# A nanobody on the N-terminal face of YoeB

The binder covers a surface of the bacterial endoribonuclease YoeB formed by a short N-terminal strand and the neighbouring helices, where aromatic and aliphatic side chains lie among lysines and an arginine. All structures and binding effects described here come from computation rather than experiment.

YoeB target: MKNKHFTENGWKDYLFQKQNDREILKKINLLIADICENGTTGIGKPEPLTGRMEGCWSRRINDKDRLVYCMDDDNIYILSCRFHDD

Starting nanobody: EVQLQESGGGLVQAGGSLRLSCAASGSLSGVINMGWYRQAPGKQREVVAVILVGGSPKYVDSVKGRFTISRDNAKNTVYLQMNSLKPEDTAVYYCNVDFVDEDGTEEWGKGTLVTVSS

Numbering runs sequentially along each chain, not by an antibody scheme. The binder's CDR2 lies along the target's strand at Lys4 and Phe6, its framework meets target Leu15, Lys18 and Gln19, and CDR3 reaches target Arg22 and Lys26. Each candidate adds mutations to the running best, initially the starting nanobody. All mutations are in the binder.

## The loops along the strand and helices

Gly55Ile with Asp101Ser is predicted to be very harmful. The original residues only graze the target, Gly55 at Lys4 and Asp101 at Lys26 and Leu30, yet no reliable binding pose remains. Glycine may permit a CDR2 turn that branched isoleucine resists.

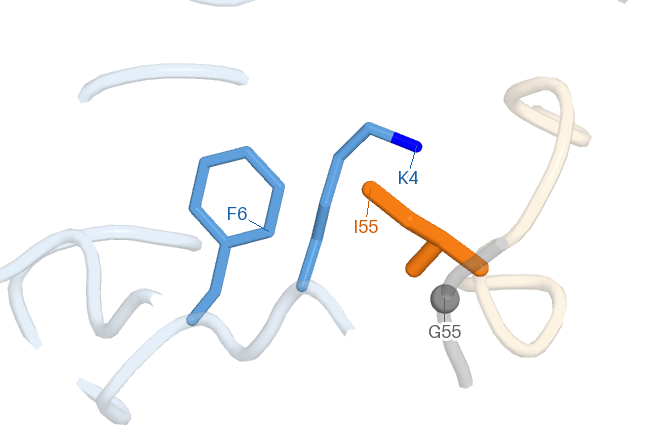
Gly55Ile near target Lys4 and Phe6, with the old side chain gray, the new one orange and target residues blue. Here and below, any dashes link polar atoms that lie close in one sampled model; the text goes by what most predictions agree on, which may be fewer bonds.

The next candidate, Gly54Tyr with Ser56Tyr, is predicted to be harmful. Position 54 keeps its backbone hydrogen bond to target Lys4, and the new rings rest on target Met1 and His5. This added packing does not explain the setback.

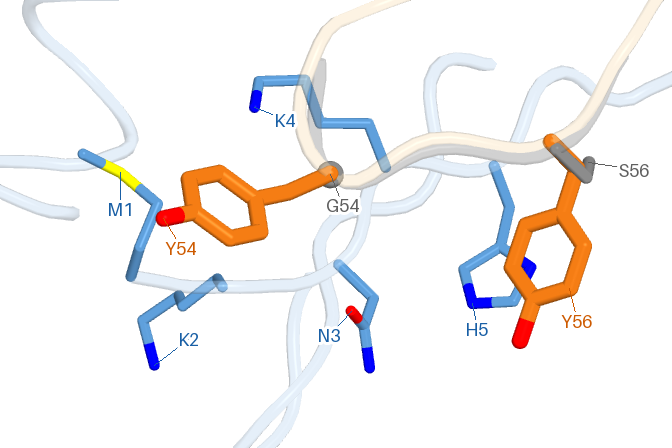
Gly54Tyr and Ser56Tyr beside target Met1 through His5.

Ile32Leu and Glu106Trp together are predicted to be harmless, with no clear gain. Leucine keeps target Asn29 and trades the target's Ile32 for Lys4. Tryptophan still lies against target Arg22 but cannot form glutamate's salt bridge, which therefore seems dispensable.

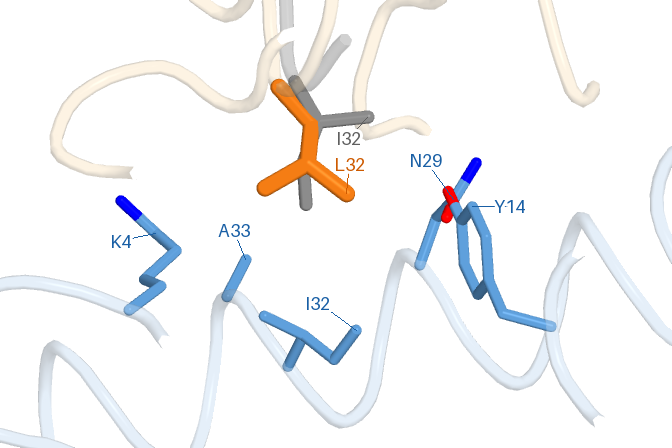
Ile32Leu among target Lys4, Asn29 and Ile32.

## The aromatic patch and the basic residues beside it

Leu52Phe with Lys58Gln is predicted to be helpful and becomes the running best. Phenylalanine keeps leucine's contacts with target Lys4 and Phe6 and also reaches Tyr14. Glutamine stays against target Phe6 and Trp11 but loses lysine's hydrogen bond to the Phe6 backbone. Fuller aromatic packing, or less positive charge near a basic surface, could account for the gain.

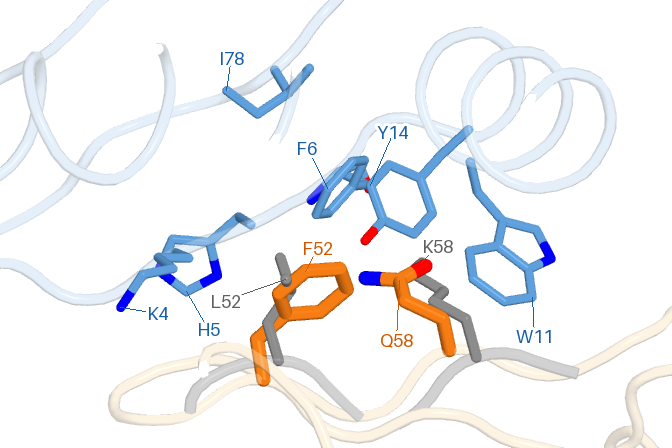
Leu52Phe and Lys58Gln with target Lys4, Phe6, Trp11 and Tyr14.

Combining Asn33Asp with Phe52Pro is predicted to be strongly harmful. Position 33 exchanges a hydrogen bond to target Tyr14 for a salt bridge with Lys18, while proline makes no lasting contact. The new charge pair apparently cannot offset the vacated patch.

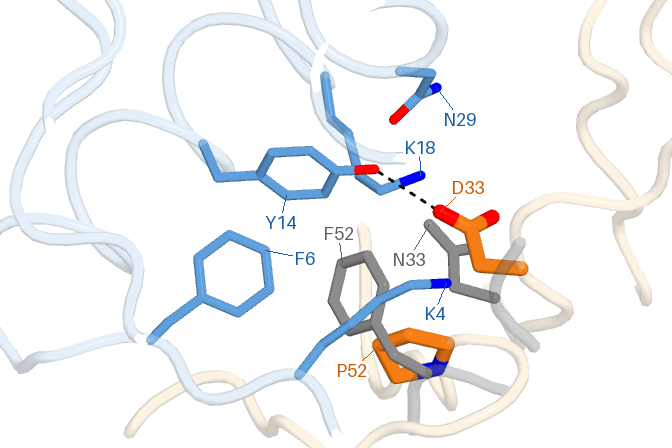
Phe52Pro and Asn33Asp near target Phe6, Tyr14 and Lys18.

Gly54Pro with Asp98Glu is predicted to be very helpful, and both are carried forward. Proline retains the backbone hydrogen bond to target Lys4 and adds packing on Met1 and Asn3, perhaps also stiffening the turn. Glutamate bridges target Lys18 and Arg22 as aspartate did, with a longer reach. Their separate contributions are unknown.

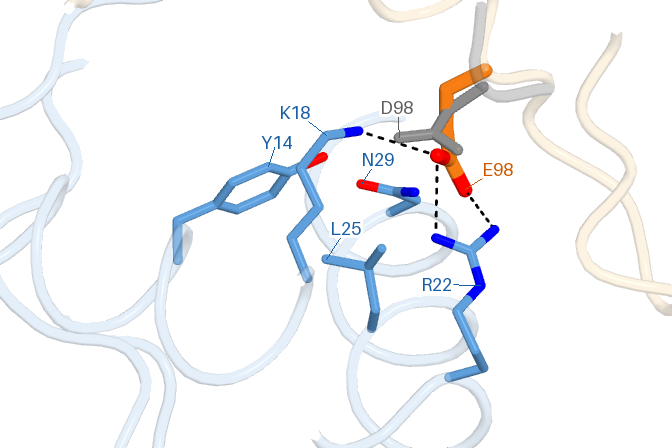
Asp98Glu with target Tyr14, Lys18 and Arg22.

For Glu98Thr with Gly104Asn, the predicted effect is harmful. Short, neutral threonine gives up both salt bridges and only brushes target Asn29. Asparagine keeps the backbone hydrogen bond to target Arg22, packs on Lys26 and hydrogen-bonds to Asn29, but this seems too little to replace the lost charge pairing.

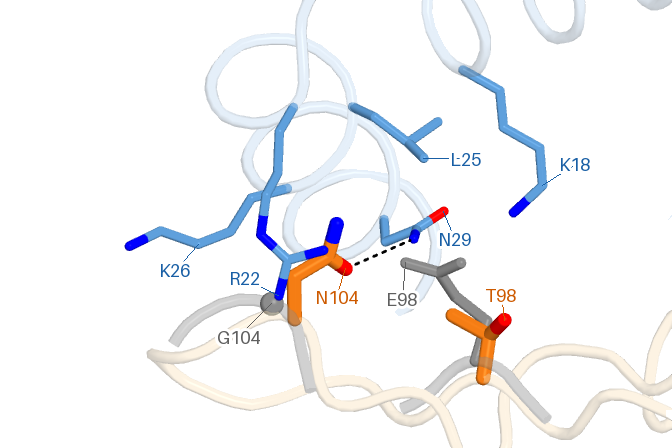
Gly104Asn and Glu98Thr near target Lys18, Arg22, Lys26 and Asn29.

## The CDR2 turn and its neighbours

Pro54His with Ser56Asn is predicted to be markedly harmful. Both backbones still bond to target Lys4, but histidine loses proline's contact with Asn3, and residue 56 exchanges its side-chain bond to the Lys4 backbone for one to His5. The modest contact changes leave much unexplained, though the turn may miss proline's rigidity.

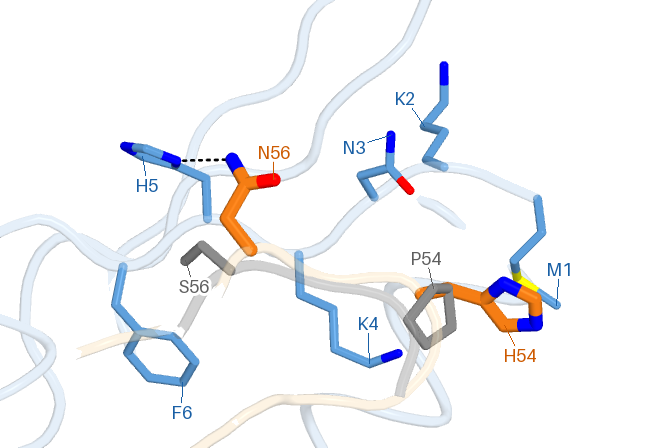
Pro54His and Ser56Asn along target Met1 through Phe6.

Ile32Ala paired with Phe52Leu is predicted to be very harmful. Alanine retains target Asn29 but no longer reaches the target's Lys4 or Ile32, and leucine loses Tyr14. Shrinking both side chains probably leaves the interface underfilled.

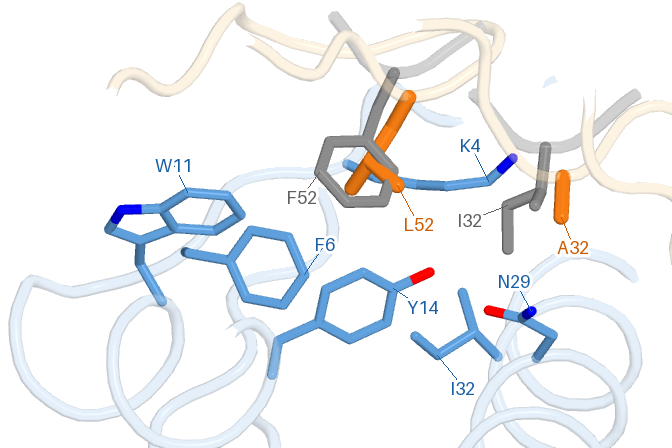
Phe52Leu and Ile32Ala with target Lys4, Tyr14, Asn29 and Ile32.

A candidate carrying Phe52Tyr and Gly55Thr is predicted to be highly harmful. Tyrosine keeps phenylalanine's partners and adds target Ile32, while threonine hydrogen-bonds to the target's Lys4 backbone. However, binder Ile32 loses its packing on target Lys4 and Ile32, and Pro54 leaves Asn3. The added hydroxyl may crowd its neighbours, or the turn may need glycine.

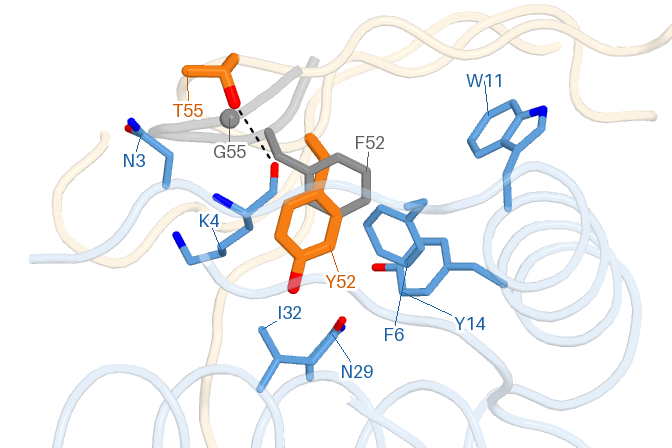
Phe52Tyr and Gly55Thr near target Asn3, Lys4, Tyr14 and Ile32.

Val53Leu with Asp103Glu is predicted to be harmless but no improvement, so neither is kept. Position 53 bonds to target Lys4 through its backbone either way, and position 103 still only skims Lys26. Neither side chain appears to do much at the interface.

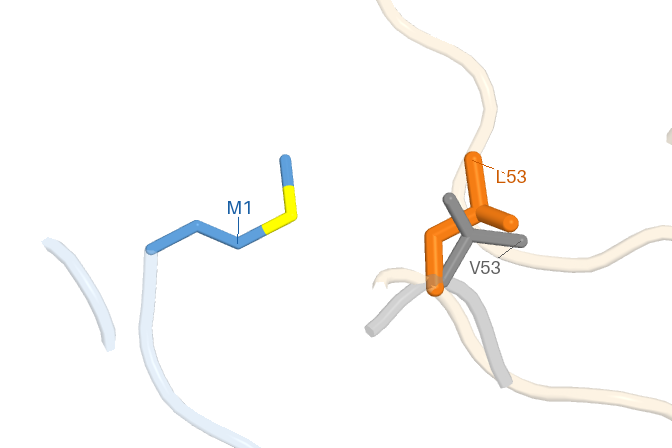
Val53Leu near target Met1.

Asn33Phe with Phe52Glu is predicted to be severely harmful. No dependable pose emerges. The mutations remove a hydrogen-bond partner for target Tyr14 and put a charge where a ring lay on Phe6 and Tyr14, and either could be disruptive.

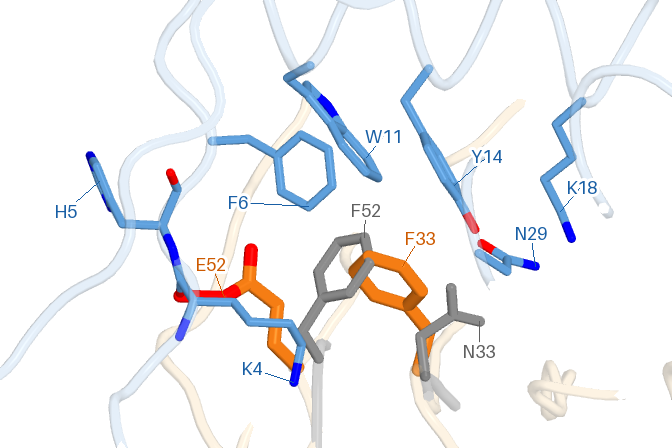
Phe52Glu and Asn33Phe with target Phe6, Tyr14 and Lys18.

Together, Pro54Trp and Gly104Gln are predicted to be very harmful. Tryptophan lies against target Lys4 and Ile32 instead of Met1 and Asn3, and the backbone bonds from positions 53 and 54 to Lys4 disappear. Position 104 also loses its backbone bond to target Arg22. The added bulk may displace both loops.

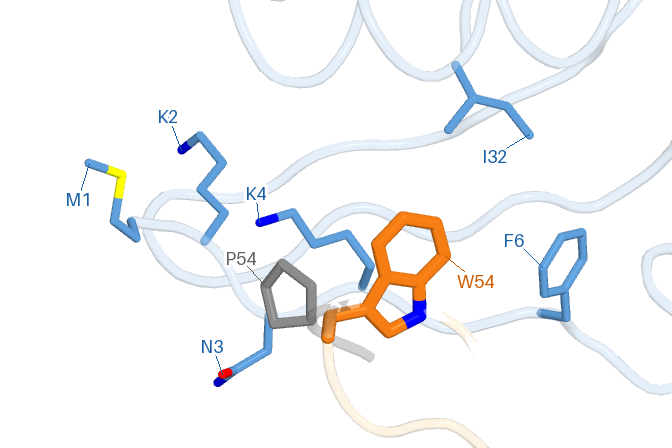
Pro54Trp near target Met1, Asn3, Lys4 and Ile32.

Phe52Glu, now with Gly55Gln, is predicted to be strongly harmful. The model again finds no convincing pose. Burying a carboxylate against the target's aromatic patch would be costly, though losing the turn's glycine may also contribute.

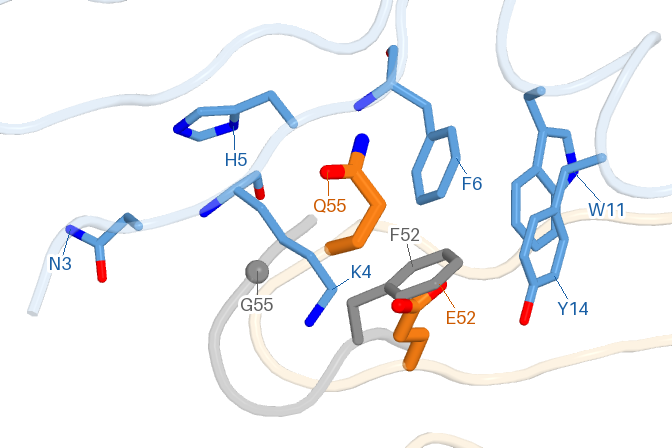
Phe52Glu and Gly55Gln with target Lys4, Phe6, Trp11 and Tyr14.

## The strand edge and Arg22

Ser56Asp with Glu106Gln is predicted to be helpful and becomes the running best. Aspartate keeps the backbone pairing with target Lys4, while its side chain packs on and hydrogen-bonds to His5, replacing serine's bond to the Lys4 backbone. Glutamine swaps the salt bridge with target Arg22 for a hydrogen bond and packing, and binder Phe52 now also reaches target Trp11. Asn56 bonded to His5 too, in a poor candidate, so that bond alone does not ensure a gain.

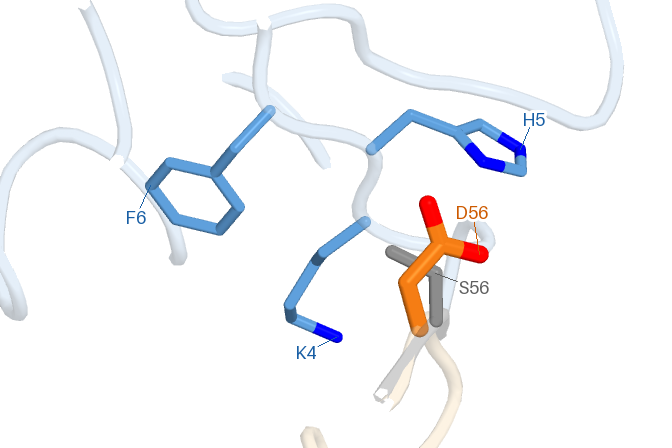
Ser56Asp beside target Lys4, His5 and Phe6.

Pro54Asp with Gln58Tyr is predicted to be very harmful. Aspartate gains a salt bridge with target Lys4, but positions 53, 54 and 56 lose their backbone bonds to it. Tyrosine keeps target Trp11 and adds packing and a hydrogen bond at Phe6. These side-chain gains seem to be poor compensation for the lost strand pairing.

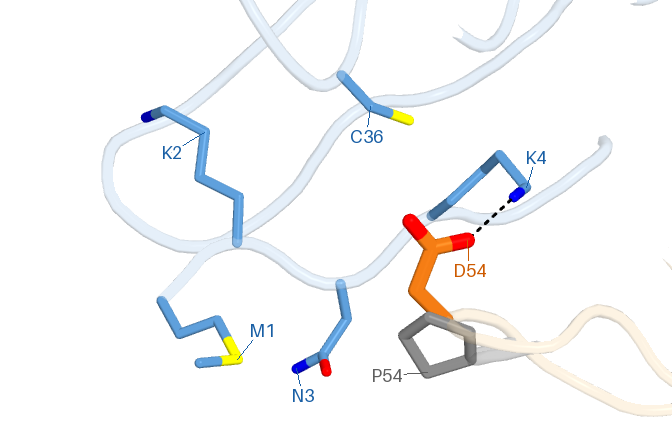
Pro54Asp near target Met1, Asn3 and Lys4.

## The assembled interface

The best design overall carries Leu52Phe, Gly54Pro, Ser56Asp, Lys58Gln, Asp98Glu and Glu106Gln. It is predicted to bind far better than the starting nanobody, with a confidently modelled interface.

Final nanobody: EVQLQESGGGLVQAGGSLRLSCAASGSLSGVINMGWYRQAPGKQREVVAVIFVPGDPQYVDSVKGRFTISRDNAKNTVYLQMNSLKPEDTAVYYCNVEFVDEDGTQEWGKGTLVTVSS

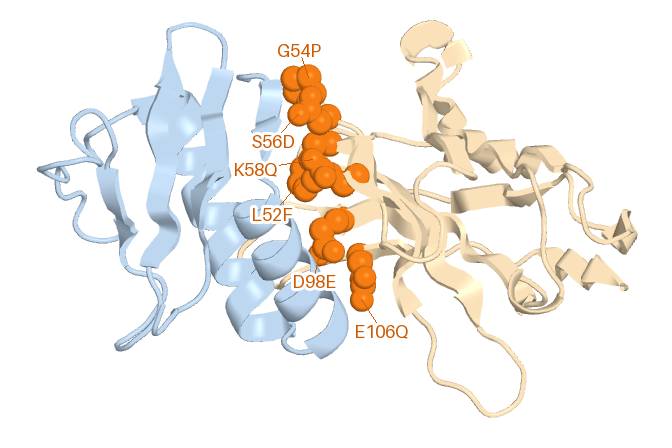
The whole final complex, with the target pale blue, the binder pale orange and side chains that differ from the start as orange spheres.

Because mutations came in pairs, preferences at single positions are inferences. At the target's strand, the predictions favor a CDR2 that pairs its backbone with Lys4, with proline at binder position 54, glycine at 55 and aspartate at 56 beside target His5. The patch formed by target Phe6, Trp11 and Tyr14 suits phenylalanine at 52, flanked by neutral glutamine at 58, a sizeable aliphatic residue at 32 and a hydrogen-bonding asparagine at 33.

On the helices, the predictions favor an acid at binder position 98 to bridge target Lys18 and Arg22, whereas neutral glutamine suffices at 106. Binder Val47, Val50, Val60 and Val100 supply nonpolar packing throughout, though they were never varied. The predictions argue against charge or lost bulk at 52, large rings at 54, replacing Gly55, and any new side-chain contact that costs the backbone pairing with target Lys4.